# Nanobody design against L-2-amino-thiazoline-4-carboxylic acid hydrolase

Target, an archaeal L-2-amino-thiazoline-4-carboxylic acid hydrolase: MVESMFDGVRRSYDLLILYVMKVIEQLGTDKALELLEDASKRQGVITAREMKRKLPDGLSTLDTGAEVYRRFMMDAGAEIKIHKRDETSVTFIIERCPFFESFLDVGVDCGMFLNGLCSNLTLPSIQATLNEFDSDLRVETVLTRESAEEFCLERVYMDI

Starting nanobody, numbered sequentially along the chain: QVQLVESGGGLVRPGGSLRLSCAASGSINDDFAFGWYRQAPGKQRELVARILDDDTKSYADSVKGRFTISRDNAKNAVYLQMNSLKPEDTAVYYCNAFDISRRRQTYWGQGTQVTVSS

Structure prediction before any mutation:
Amino acid sequence: MVESMFDGVRRSYDLLILYVMKVIEQLGTDKALELLEDASKRQGVITAREMKRKLPDGLSTLDTGAEVYRRFMMDAGAEIKIHKRDETSVTFIIERCPFFESFLDVGVDCGMFLNGLCSNLTLPSIQATLNEFDSDLRVETVLTRESAEEFCLERVYMDI
Amino acid sequence: QVQLVESGGGLVRPGGSLRLSCAASGSINDDFAFGWYRQAPGKQRELVARILDDDTKSYADSVKGRFTISRDNAKNAVYLQMNSLKPEDTAVYYCNAFDISRRRQTYWGQGTQVTVSS
Repeated sequence: MVESMFDGVRRSYDLLILYVMKVIEQLGTDKALELLEDASKRQGVITAREMKRKLPDGLSTLDTGAEVYRRFMMDAGAEIKIHKRDETSVTFIIERCPFFESFLDVGVDCGMFLNGLCSNLTLPSIQATLNEFDSDLRVETVLTRESAEEFCLERVYMDI
Repeated sequence: QVQLVESGGGLVRPGGSLRLSCAASGSINDDFAFGWYRQAPGKQRELVARILDDDTKSYADSVKGRFTISRDNAKNAVYLQMNSLKPEDTAVYYCNAFDISRRRQTYWGQGTQVTVSS
């Protein structure tokens, strides 16, 4: 069971979301999201450095991207599985997600708040991490859940 | 373009059953996912059930065990079997579709009224 890992990440992101809300109050939404994106790029370099030491040798570009995504989410305690794979993409289903539950904790509608802060909270970090492995790798949301009991679909793909 | 037409709504007593149908036509394929949403007067729209292209299903807590979503790809149809209906299930029910294999495009039907009352 990864319950304590899940809870630890969820609580950490509670604070992050509350801090972002304070930045919004002081600087406005556009500037706050710009600063969050800038921090996410730095986080991507840090995360990629760790993952480069741990990833298996010999993975294809797509498989490298899929493994980066998988490790990011699994290390956070999220419940994910591969939903679909083809030659240029891997789509994951995310069942339980500590990042989504952080929005519930702070009472913010993930889908409506800040025009999708839920996507802006995790995907820029993952994208920045992917960029350190191969500039053709992309991550995107296919389906955003509307409740904790639902799931999300997110896809890692090669932008050819 | 995708067109969605709901049917099967109506008036039913508490404890009764209804089966909603959603017929999909146009540029539909096997990579589409479907959902049923509902909206009661004065309330926000809420997801009721969703079915993915591989028949993976999810349900709102308020309907688990009572509602079942299913699909028939040969007919391009999606169904919502609603059992043990309660007055709080009264709403307009909407069918929703989107193409998982491409960037998200969402399509909506016009809705069908379900009324549960004595």

All structures and shifts in binding described here are computed, and none is confirmed by measurement.

## Round 1: S101F

All told, the S101F variant is predicted to bind the target more weakly than the starting design. Binder Ser101, in CDR3, only grazes target Arg155. With phenylalanine there, the nanobody cannot be placed reliably, so the idea that the ring is too bulky remains an inference. The starting design stays as the current lead.

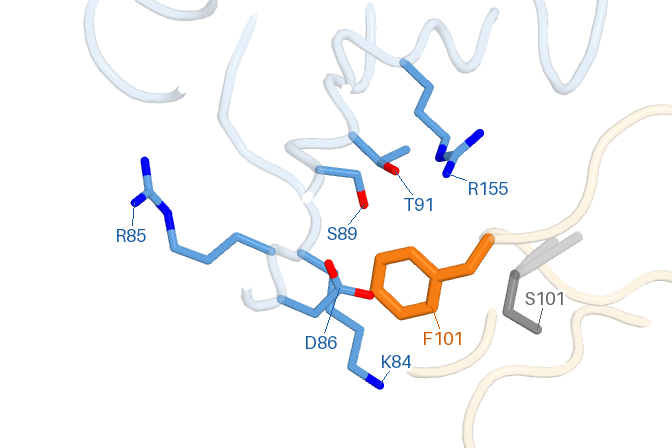
S101F, with the old side chain in gray, the new one in orange, and target residues including Asp86 and Arg155 in blue. In every panel, a dashed line is a polar contact in that particular model; the text goes by what most predictions agree on, which may be fewer bonds.

## Round 2: T56R+R103P

If T56R+R103P is applied to the binder, binding is expected to go up. In CDR2, Thr56 hardly reaches target Ile93 and Phe151, whereas the longer Arg56 lies against both and forms a salt bridge with target Glu95, despite the positive charge of target Lys81 nearby. In CDR3, Pro103 trades the arginine's salt bridge with target Glu140 for nonpolar contact with target Val142.

Elsewhere, binder Arg50 gains a salt bridge with target Glu146 and binder Ser58 a hydrogen bond to target Glu150, while some packing on the target's Glu149 to Phe151 loop is lost. Either change could account for the gain, and both carry forward.

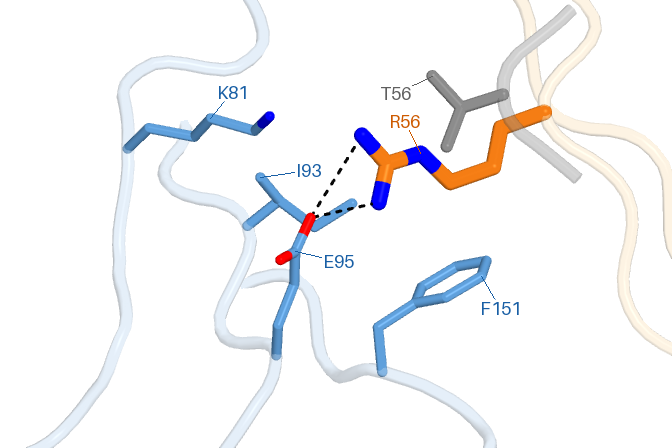
T56R beside target Lys81, Ile93, Glu95 and Phe151.

## Round 3: S101T

S101T is predicted to leave complex formation essentially unaffected. Threonine, like serine, only brushes target Arg155, so its extra methyl group appears to add little. The salt bridge from binder Arg50 to target Glu146 drops out at no evident cost. The current lead keeps Ser101.

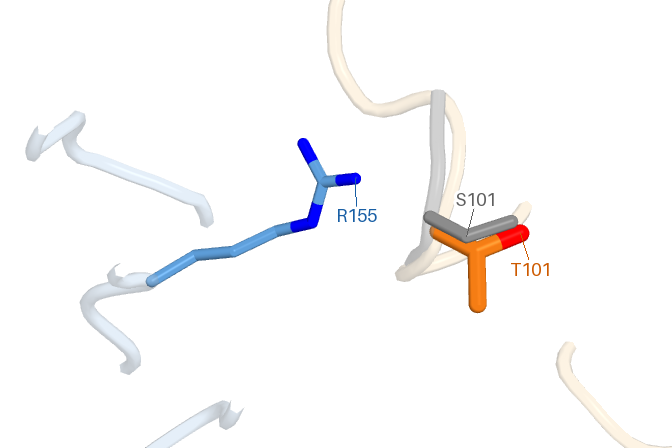
S101T next to target Arg155.

## Round 4: S58N+F98Y

The S58N+F98Y variant is expected to bind far less avidly than the current lead. Before the changes, binder Ser58 hydrogen-bonds to target Glu150 and rests on target Phe151, while binder Phe98 meets target Leu143. The variant has no dependable bound structure. Asparagine may crowd the target loop, or the tyrosine hydroxyl may sit poorly against a nonpolar surface. Neither change is kept.

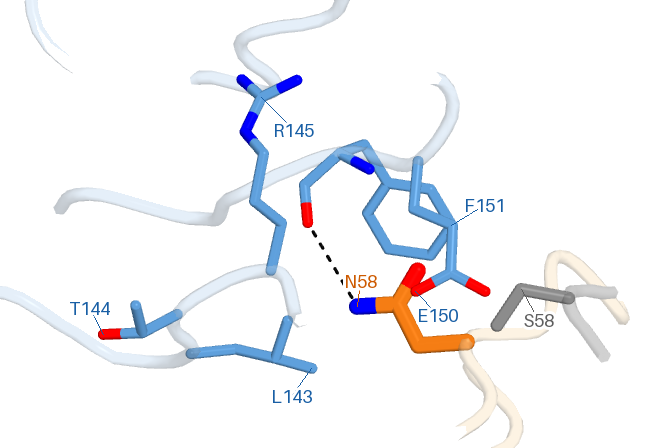
S58N with target residues including Leu143, Glu150 and Phe151.

## Round 5: D30L+L52Y

Here D30L+L52Y sharply lowers predicted binding. Binder Asp30, in CDR1, makes only glancing contact with target Lys84, but binder Leu52 nestles among target His83, Phe151 and Leu153. A tyrosine too large for that patch is a plausible cause, though the modelled complex is too uncertain to show it and D30L may contribute. The current lead stands.

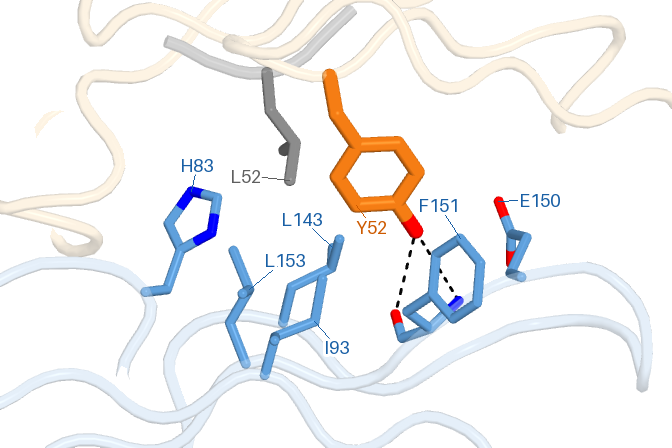
L52Y among target residues including His83, Phe151 and Leu153.

## Round 6: R56V+I100Y

All told, the R56V+I100Y variant is computed to bind much more weakly, and no convincing complex emerges. Valine cannot reproduce the salt bridge from binder Arg56 to target Glu95, and it has less reach toward target Ile93 and Phe151. Tyrosine puts a large ring where binder Ile100 meets target Val142. Either could be responsible, and both are dropped.

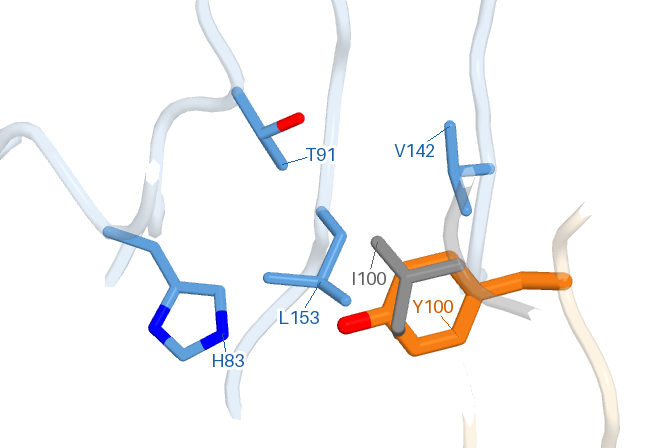
I100Y with target His83, Thr91, Val142 and Leu153.

## Round 7: S58A

If S58A is applied to the binder, predicted binding stays about flat. Alanine gives up the hydrogen bond to target Glu150 but fits against that residue and target Phe151. The hydroxyl therefore looks dispensable, and small size may matter more, which would also fit the asparagine result in round 4. The current lead retains Ser58.

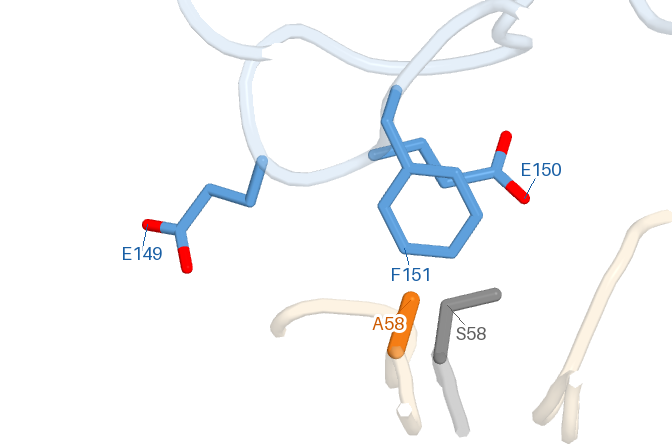
S58A beside target Glu149, Glu150 and Phe151.

## Round 8: D31N+S101N

D31N+S101N is predicted to favor complex formation. Binder Asn31 stays against target Lys84, with a hydrogen bond replacing the aspartate's salt bridge. Binder Asn101 engages more than the serine does, contacting target Asp86 and making a backbone hydrogen bond to target Arg155.

CDR3 also resettles: Phe98 picks up target Val142, Ile100 moves from there to target Thr91, and Pro103 reaches target Arg155. The polar links from binder Arg50 to target Glu146 and binder Ser58 to target Glu150 are lost. A modest amide plausibly suits the charged surface facing position 101, but neither change is tested alone. Both join the current lead.

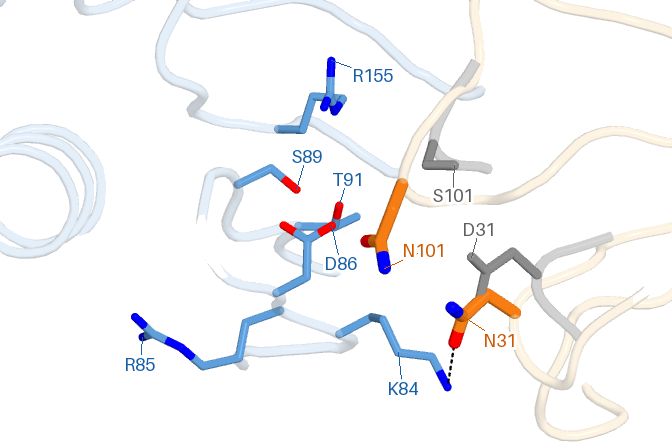
S101N and D31N with target residues including Lys84, Asp86 and Arg155.

## Round 9: D30S+R56L

The D30S+R56L variant is expected to bind much less avidly than the current lead, and its position on the target is unresolved. Binder Asp30 has only marginal contact with target Lys84. Leucine might imitate the packing of binder Arg56 on target Ile93 and Phe151, but it cannot pair with target Glu95. That lost charge is a reasonable suspect, although D30S is not cleared. Neither carries forward.

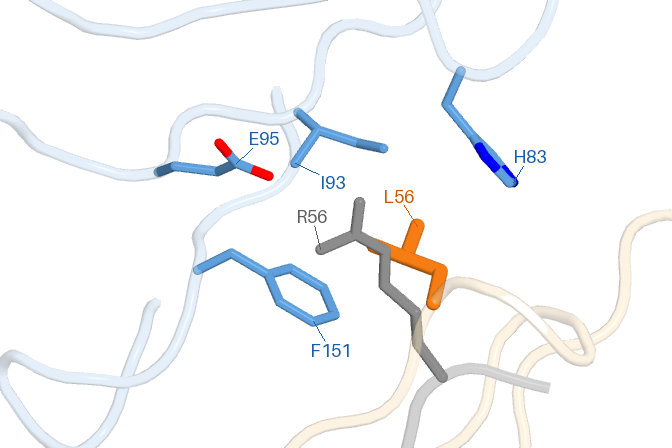
R56L near target His83, Ile93, Glu95 and Phe151.

## Round 10: L52G+D54Y

Here L52G+D54Y greatly lowers modelled binding. Glycine removes the side chain that binder Leu52 sets against target Phe151 and Leu153, and it may loosen CDR2. Tyrosine adds bulk where binder Asp54 meets target His83. Without a trustworthy structure for the variant, both explanations are tentative. The current lead is unchanged.

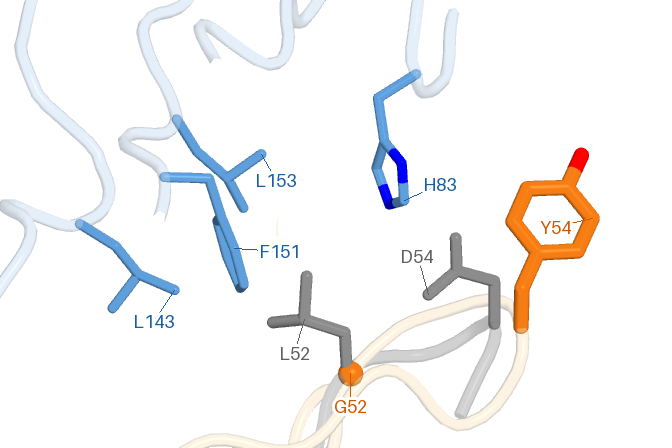
L52G+D54Y laid onto the earlier design's pose, with target His83, Leu143, Phe151 and Leu153.

## Round 11: R50K+P103A

All told, the R50K+P103A variant is predicted to bind far more weakly. In the current lead, Arg50 leans on target Leu143, and Pro103 on target Val142 and Arg155. The variant's contacts cannot be assigned with confidence. Lysine keeps the charge but lacks the flat guanidinium group, and alanine lacks proline's ring, so lost shape or rigidity may be the cause. Both changes are discarded.

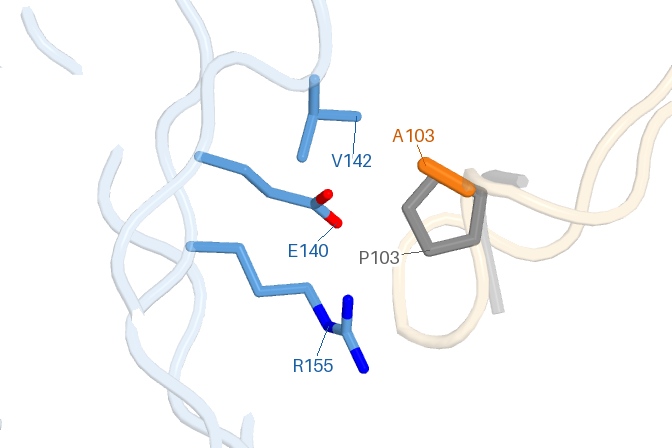
P103A with target Glu140, Val142 and Arg155.

## Round 12: D53G+D54E

If D53G+D54E is applied to the binder, binding is expected to go down. Binder Asp53 hydrogen-bonds to target His83 and forms a salt bridge with target Lys84, while binder Asp54 rests on the same histidine. Neither Gly53 nor Glu54 holds a lasting contact, and binder Arg104 loses its salt bridge with target Glu140. New contacts, including a salt bridge from binder Lys64 to target Glu149, apparently do not compensate. The current lead stays.

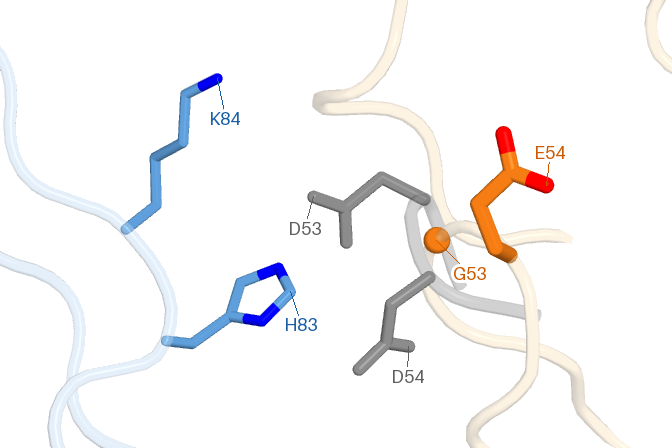
D53G+D54E beside target His83 and Lys84.

## Round 13: D54N

D54N likely favors complex formation, according to the prediction. Asparagine sits against target His83 just as aspartate does, so the local contact does not explain the gain. Farther off, binder Arg50, Ser58 and Ile100 recover their contacts with target Glu146, Glu150 and Val142 respectively, while the CDR3 packing gained in round 8 disappears. Shedding a negative charge without adding bulk may help near this fairly acidic site. D54N enters the current lead.

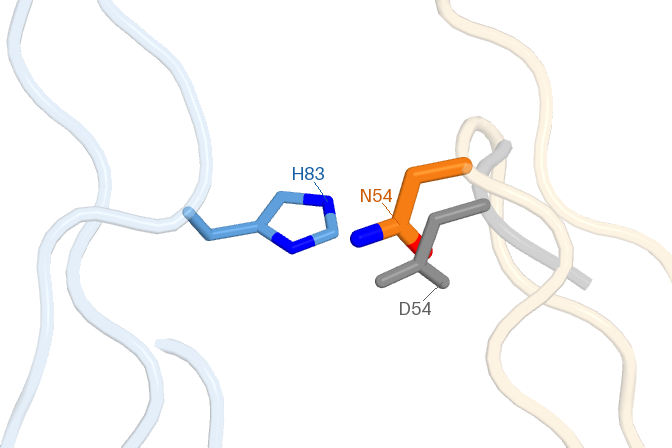
D54N next to target His83.

## Round 14: R56I+I100T

The R56I+I100T variant is computed to bind far less avidly than the current lead. Binder Ile56 still touches target Phe151 but has no salt bridge with target Glu95. Binder Thr100 keeps contact with target Val142 and swaps packing on target Lys84 for a hydrogen bond. Binder Asn101 loses packing and a hydrogen bond at target Arg155, bonding to target Lys84 instead. The new hydrogen bonds seem a poor exchange, though the blame cannot be divided between the changes. Neither is kept.

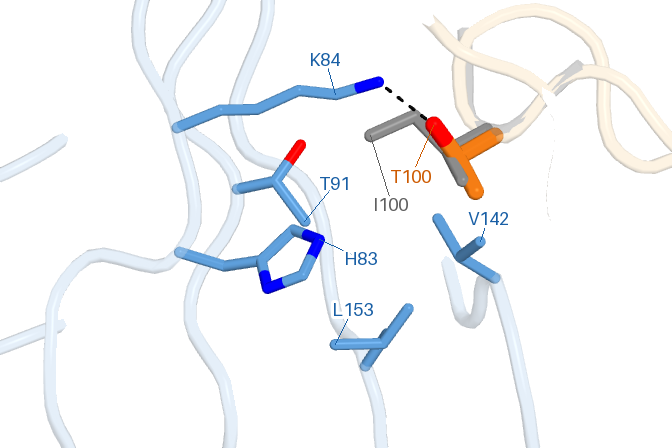
I100T with target residues including Lys84, Thr91 and Val142.

## Round 15: L52F+S58N

Here L52F+S58N steeply lowers predicted binding and leaves no credible bound arrangement. Binder Leu52 fits against target His83, Phe151 and Leu153, and binder Ser58 against target Glu150 and Phe151. Both replacements enlarge side chains that face Phe151, so crowding is a plausible reading, consistent with rounds 4 and 5. Neither is tested alone, and neither is adopted.

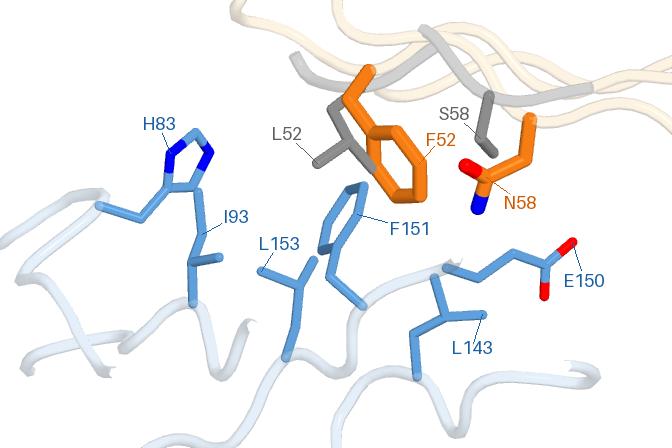
L52F+S58N among target residues including His83, Glu150, Phe151 and Leu153.

## Final design: D31N+D54N+T56R+S101N+R103P

The best design is the one from round 13. It is predicted to bind far better than the starting nanobody, with moderate confidence in its modelled interface.

Final sequence: QVQLVESGGGLVRPGGSLRLSCAASGSINDNFAFGWYRQAPGKQRELVARILDNDRKSYADSVKGRFTISRDNAKNAVYLQMNSLKPEDTAVYYCNAFDINRPRQTYWGQGTQVTVSS

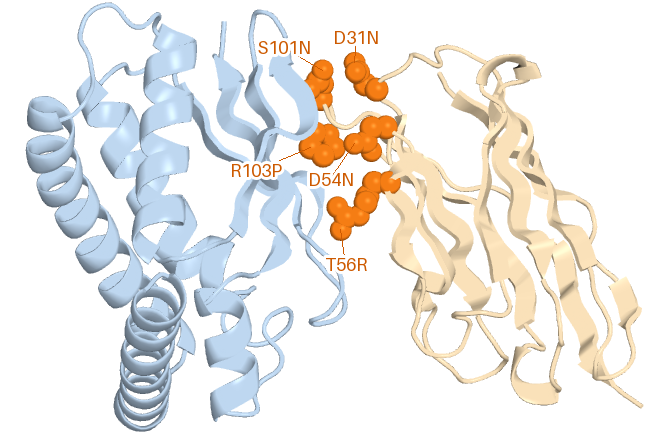
The whole final complex, with the target in pale blue, the binder in pale orange and the side chains that differ from the start as orange spheres.

## What this target wants from a binder

The predictions favor a CDR2 that combines close nonpolar fit with well-placed charges. Binder Arg56 lies on target Phe151 and reaches target Glu95, while binder Arg50 covers target Leu143 and pairs with target Glu146 and Glu150. Binder Asp53 holds target His83 and Lys84. A medium aliphatic residue, leucine, appears to suit binder position 52. Single changes give the clearest evidence: neutral asparagine is preferred to aspartate at binder position 54, and serine and alanine serve about equally at 58.

In CDR1 and CDR3, the favored design sets Asn31 against target Lys84 and Asn101 against target Asp86 and Arg155, with its nonpolar Ile100 and Pro103 on target Val142. Support for these choices comes from paired changes, so their individual value is less certain.

The predictions disfavor phenylalanine at binder position 101. With the caution that each appears only in a pair, they also argue against aliphatic replacements for binder Arg56, aromatics or glycine at 52, asparagine at 58, larger side chains at 54, and giving up the binder's Arg50, Asp53, Ile100 or Pro103.